Edits to an antibody Fv against the GGDEF domain of VdcA

The target was the GGDEF domain of the diguanylate cyclase VdcA from Vibrio cholerae serotype O1.

Target sequence: QQVSLIMLDIDHFKALNDNYGHLFGDQIIRAIAKRLQSLCRDGVTAYRYGGEEFALIAPHKSLRIARQFAESVRRSIEKLTVKDRRSGQSVGSITASFGVVEKIEGDSLESLIGRADGLLYEAKNLGRNRVMPL

Starting Fv, numbered sequentially along each chain: VH: QVQLVQSGAEVKKPGASVKVSCKAFGYTFTEHSMHWVRQAPGQGLEWVGWILPYNGNTNYAQKFQGRVTMTRDTSISTAYMELSRLRSDDTAVYYCARGDPNLQAFDIWGQGTMVTVSS VL: DIQMTQSPSSVSASVGDRVTIACRASESVNGLLNWYQQRPGKAPQLLIYAASILQSGVPSRFSGSGSGTDFTLTINSLQPEDFATYYCQQYNKGRATFGGGTKLEIK

Backbone model:
């Protein structure tokens, strides 16, 4: 079955928590989750995979189509402004890095996730706020 | 044809430096990582580190920190590994290998460059 | 860094035999376990990636299996050209670690 996986991680999330506190970090997580839900369609589903990581499962989507979708998600996240409820200040320019894979015959769930996570790692090392593969 | 072509064999004295080149053909040089792996005579494979040709970022195995420098020249699709303060136990074949981001594996290897360190 | 233990270090076998090589990681490698074949005097060549996926051009007599920390390379019906050293490799977070190798010798 054709399926693509998109893994994403919020850039510099530890610094956001350190600067604004964990309650603000929770606001960011909720804002991104809400944005992902609003962007998902055509069978794409979003999951919180870890603390600041999300996974999008895109059935019947090629690597090219899934990458295009990940890029639209990246741009949408980049435009988010999240207001710190305690201070009233808005924090903009929150970004995420993305790894995108299409399932290859023989992939297990573990290896599919592992390959996507490797691409996500590379996106971070290339400067963050980007989608891999190119 | 996708291939990696390395510079020729080198003989060096202890304390010197060596710089090995790896020229890429048949693919977009900046879209893959480049790894260096060495193999002492009769021994196994030992990862030295990687460079990302796109931006020049590097990551070195701890054993080589402070002695290895990896660079590249994107205008000629060539990666370089320089190892300084050579010792006799640095005698090895040095391979470059392309990292494929989709496979998360080294899918193309250079032919290897023998570096011999002897007094 | 993740340690990779490969066994046996060498094996003697005959053409037609089934050979199994084991690789153990000190911690989970998320299914990112690769196998390389190195014929004498040659550079290594990718054989299997993601534990079980054959690289293009690799004969179907090769198979890989395993998950978590324990992985296996199997050669069904050994051929003379399979005479080589085999290395497992984990590749996690851009850092690679190789097993010590298994030398396959023909009887």

All structures and outcomes were predicted by computation, and none was measured.

The first trial, heavy-chain E31D, was predicted to be neutral for binding. This CDR-H1 glutamate only grazed target L134, and the aspartate did the same, while light-chain Y49 gained a contact with target I104. Shortening a peripheral side chain without changing its charge apparently mattered little. The starting design remained the parent, the best design so far and the basis for the next edit.

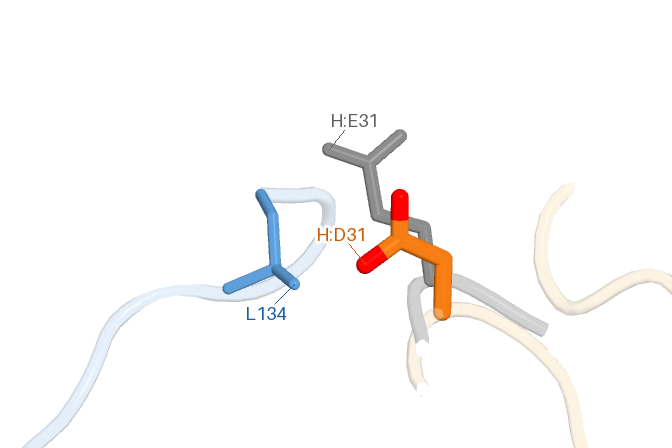
Heavy-chain E31D beside target L134, with the old side chain in gray, the new one in orange and the target residue in blue. Dashes in these pictures mark polar contacts in a single prediction; the discussion ignores those that don't recur across predictions.

The second trial combined heavy-chain N55I with light-chain K93L, and the modelled complex was far less tight than the parent's. In CDR-H2, N55 had hydrogen-bonded to the backbone of target N125. In CDR-L3, K93 had formed a salt bridge with target D117 and met target Y121 through packing and a backbone hydrogen bond. The variant could not be placed reliably and was dropped. Aliphatic side chains supply neither hydrogen bonds nor charge, a plausible cause, although the loss could not be assigned to either edit.

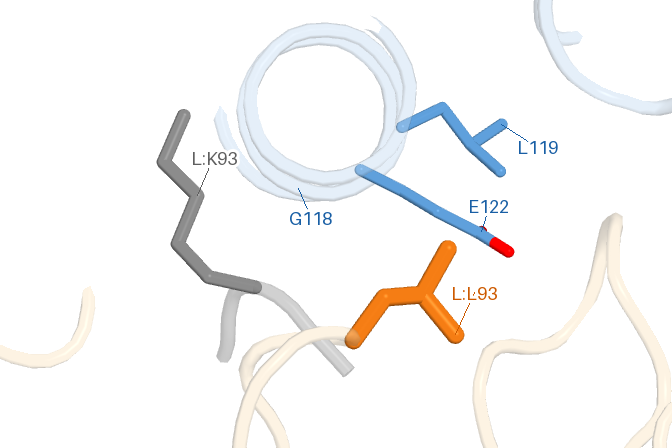
Light-chain K93L with target G118, L119 and E122, the old binder laid onto the new pose.

For heavy-chain L103E, the model suggested greatly hindered recognition of the target. The CDR-H3 leucine had made only a glancing contact with target R115, yet the glutamate variant had no dependable pose, and the parent stood. So slight a contact did not explain the loss, but a nearby arginine was evidently no guarantee that an acid would help.

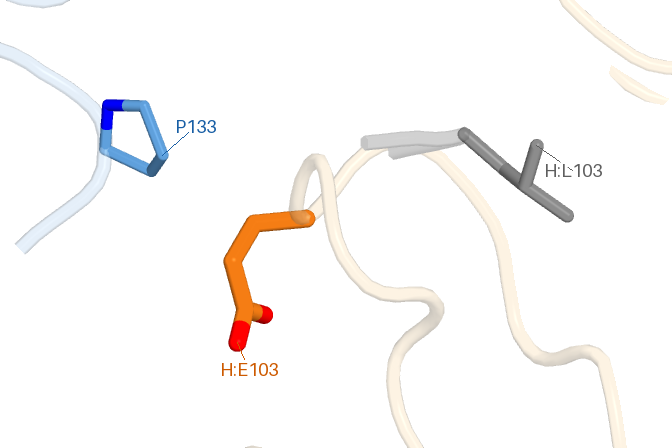
Heavy-chain L103E with target P133, the old binder superimposed on the new pose.

What light-chain A50L did was sharply reduce predicted binding. The CDR-L2 alanine had lain just within reach of target D107 and S111, whereas the leucine variant found no convincing placement. There may have been room for a methyl group but not for a larger, branched side chain. Alanine was retained.

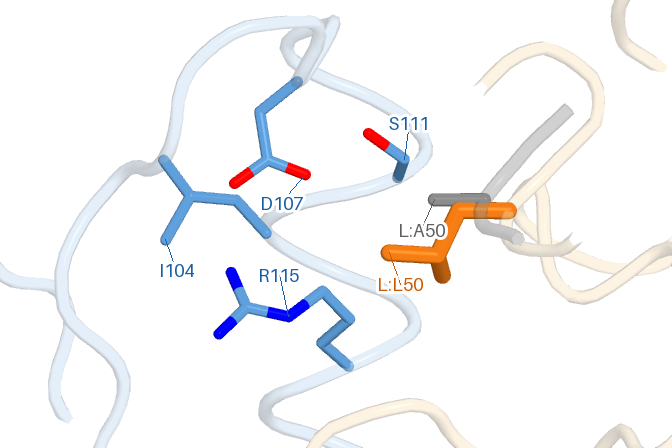
Light-chain A50L among target I104, D107, S111 and R115.

In the model, light-chain S52Q and I53K together appeared to leave the Fv far worse at binding. Both positions faced a target loop from CDR-L2: S52 had hydrogen-bonded to the backbone of target G106, and I53 had rested against target I104, G106 and D107. The new pose was too uncertain to interpret. Longer, flexible polar side chains may have spoiled a close fit, but their effects were not separated, and neither was kept.

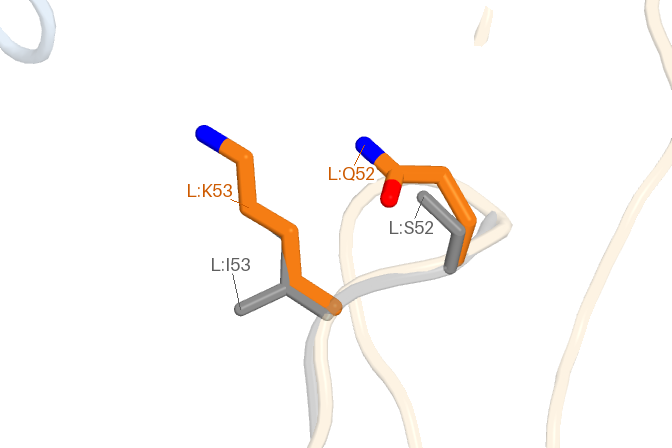
Light-chain S52Q and I53K, with the old binder laid onto the new pose.

The predicted effect of heavy-chain L52H was favorable for binding. The CDR-H2 leucine had packed against target N125 and L126, while the histidine lay against E122 and L126 of the same helix. An imidazole ring offers both a flat face and polar nitrogens, which probably suited a patch where an acid adjoined a leucine. This variant became the parent.

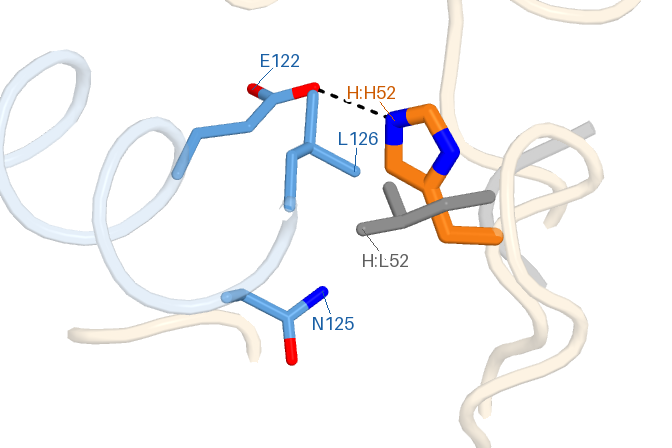
Heavy-chain L52H beside target E122, N125 and L126.

With heavy-chain Q104I and light-chain I53Y, the complex was computed to hold together far less tightly than the parent's. Q104 in CDR-H3 had lain against target R115 and G118, and light-chain I53 against target I104, G106 and D107. No trustworthy arrangement emerged, and the pair was discarded. Either branching near the CDR-H3 backbone or a bulky ring against the target loop could have been responsible.

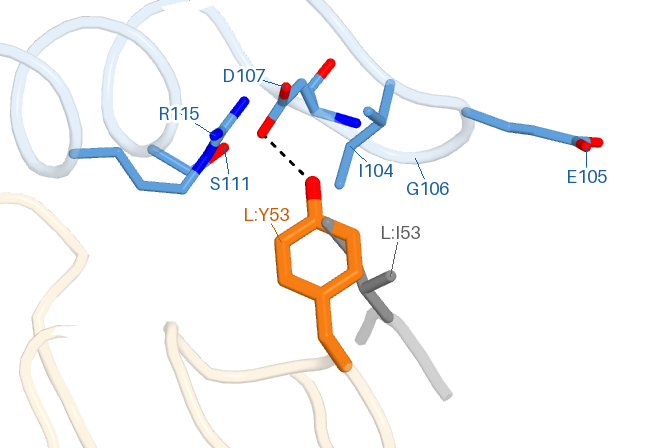
Light-chain I53Y with target I104, E105, G106, D107, S111 and R115.

Next came heavy-chain G99L, which the model suggested enhanced recognition. The CDR-H3 glycine had made no consistent contact with the target, and the leucine merely brushed target E122, so the contacts hardly explained the gain. Replacing glycine may have restricted the loop's flexibility or filled space within the Fv. The edit joined heavy-chain L52H in the parent.

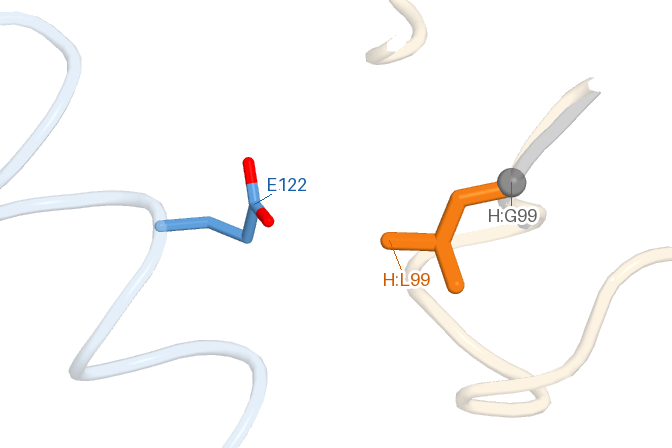
Heavy-chain G99L near target E122.

What light-chain L32T did, essentially, was leave predicted binding as it was. The CDR-L1 leucine had covered target G114 and R115, and the shorter threonine kept only the packing against G114. Elsewhere, light-chain N30 gained a hydrogen bond to target D117, and light-chain K93 a backbone hydrogen bond to target Y121, which the current parent lacked. These may have offset the lost packing. The parent was unchanged.

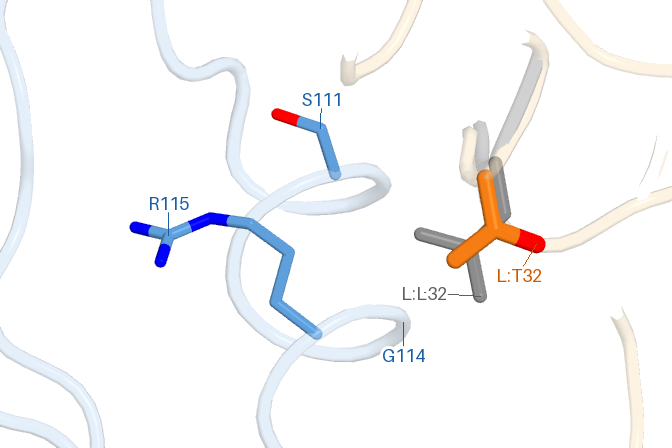
Light-chain L32T beside target S111, G114 and R115.

In the model, light-chain K93R appeared to leave the Fv no better or worse at binding. The parent's lysine formed a salt bridge with target D117. Arginine, with its broader charged group, bridged to both target E53 and D117 and added packing and a backbone hydrogen bond with target Y121. Light-chain S28 also bonded to target E110. The additions brought no net advantage, perhaps because exposed polar pairs compete with water, and lysine stayed.

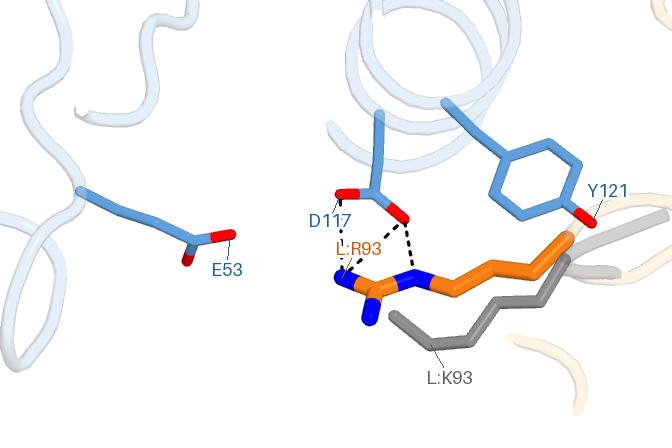
Light-chain K93R with target E53, D117 and Y121.

Heavy-chain N102W had an unfavorable computed effect on binding. The CDR-H3 asparagine had held target R115 through both a backbone and a side-chain hydrogen bond. Tryptophan kept the backbone bond and spread over target L63, E102, I104 and P133, while other contacts appeared, including heavy-chain P101 against target E122. Accommodating the large indole may have cost more than its packing returned. The edit was not kept.

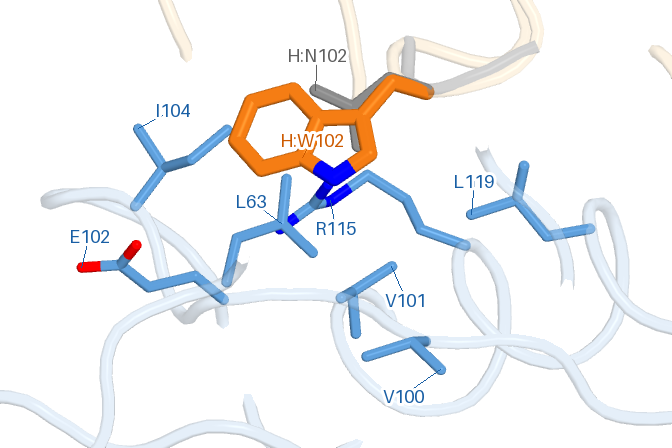
Heavy-chain N102W among target L63, V100, V101, E102, I104, R115 and L119.

The heavy-chain Q104M variant was expected to bind about as tightly as the parent. The glutamine at this stage packed only against target G118, whereas methionine reached target R115, G118 and L119. Gains elsewhere included heavy-chain N55 against target L126 and heavy-chain P101 against target L119. A flexible, unbranched side chain of similar length seemed to serve with or without an amide. Glutamine was retained.

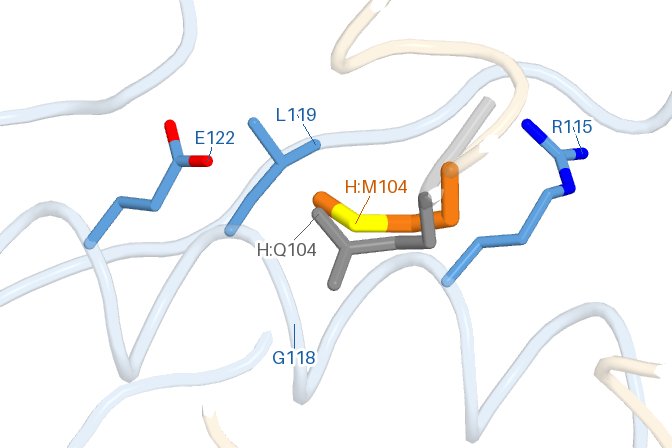
Heavy-chain Q104M beside target R115, G118, L119 and E122.

The model suggested that heavy-chain H52Y hindered recognition. In the current parent, the histidine rested against target L126. Tyrosine preserved that contact and added packing and a hydrogen bond with target E122, to which heavy-chain Q104 also bonded. These contacts did not account for the decline, though the longer ring may have fitted less comfortably against the helix. Histidine stayed.

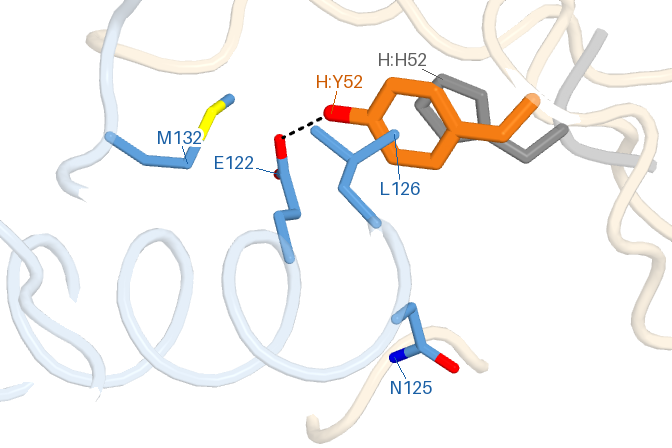
Heavy-chain H52Y with target E122, N125, L126 and M132.

What heavy-chain N102S and L103E did together was leave modelled binding about the same, and the pair was not adopted. Serine kept the backbone hydrogen bond to target R115 but lost the side-chain bond, and glutamate, like leucine, only skimmed that arginine. Heavy-chain P101 gained packing against target E122 and M132. The contrast with the severe effect of L103E on the starting design suggested that its cost depended on context, whether the neighboring serine or the edits already carried forward.

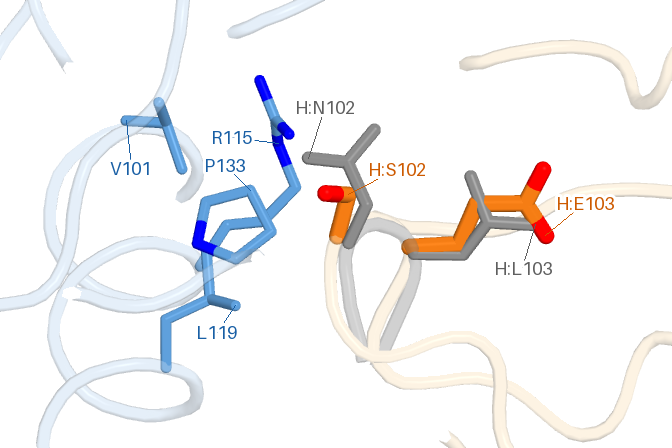
Heavy-chain N102S and L103E near target V101, R115, L119 and P133.

In the model, heavy-chain E31D with L103E appeared to leave the Fv slightly worse at binding, and the parent stood. E31 now packed against target L134, which the shorter aspartate scarcely reached. Position 103 stayed marginal to target R115, and heavy-chain H52 gained packing against target E122. Either edit could have caused the small loss. With asparagine still at heavy-chain 102, serine was evidently not required for L103E to be largely tolerated.

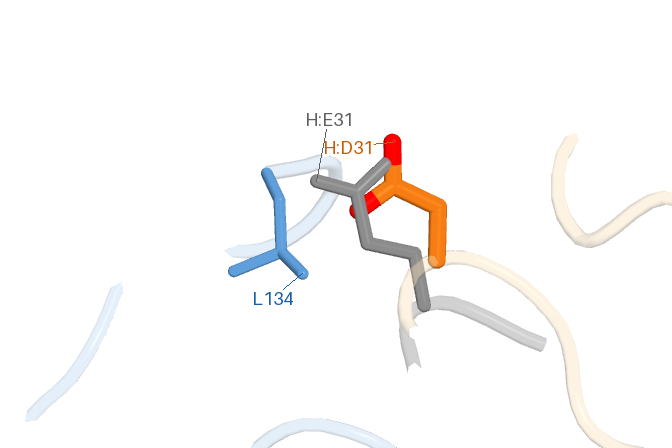
Heavy-chain E31D next to target L134.

Heavy-chain N102S with light-chain S52A was predicted to be slightly favorable for binding. The new serine again kept only the backbone hydrogen bond to target R115, and the alanine gave up the bond to target G106 for a faint contact. Meanwhile, heavy-chain P101 packed against target L119, and light-chain K93 regained its backbone bond to target Y121. Smaller side chains may have let the interface settle, although neither edit could be credited alone. Both were carried forward.

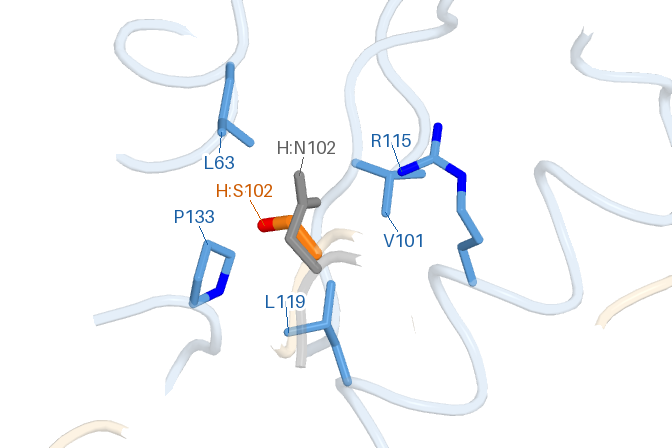
Heavy-chain N102S among target L63, V101, R115, L119 and P133.

That variant was the best overall, carrying heavy-chain L52H, G99L and N102S and light-chain S52A. Its interface was modelled with confidence, and its predicted binding was far better than that of the starting design.

Final Fv: VH: QVQLVQSGAEVKKPGASVKVSCKAFGYTFTEHSMHWVRQAPGQGLEWVGWIHPYNGNTNYAQKFQGRVTMTRDTSISTAYMELSRLRSDDTAVYYCARLDPSLQAFDIWGQGTMVTVSS VL: DIQMTQSPSSVSASVGDRVTIACRASESVNGLLNWYQQRPGKAPQLLIYAAAILQSGVPSRFSGSGSGTDFTLTINSLQPEDFATYYCQQYNKGRATFGGGTKLEIK

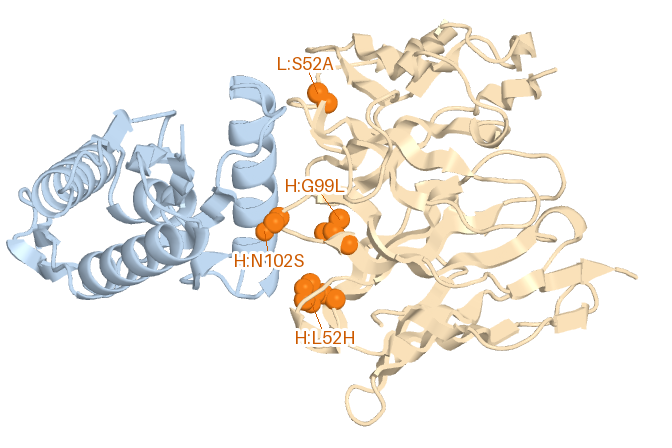
The whole final complex, with the target in pale blue, the Fv in pale orange and the side chains that differ from the start as orange spheres.

The predictions favored a binder that followed the target's helical surface from G114 to L126 with closely fitted side chains. On the heavy chain, histidine was preferred to leucine or tyrosine at 52, where it finally packed against target E122 and L126 and hydrogen-bonded to E122. Heavy-chain Y54 covered target L126, the amides of heavy-chain N55 and N57 bonded to the backbone of target N125, and heavy-chain E31 reached target L134. CDR-H3 did best with leucine at 99, proline at 101 against target L119, a small residue at 102 keeping the backbone bond to target R115, and glutamine or methionine at 104 over target G118.

On the light chain, the favored pattern was leucine or threonine at 32 against target G114, alanine at 50, a small residue at 52, isoleucine at 53 against the target's I104 to D107 loop, and lysine or arginine at 93 beside target Y121. The predictions argued against bulk at light-chain 50 and heavy-chain 102 and, depending on context, an acid at heavy-chain 103. On the weaker evidence of paired edits, they also disfavored isoleucine at heavy-chain 55 or 104, leucine at light-chain 93, and lysine or tyrosine at light-chain 53. Added contacts alone were a poor guide to better predicted binding.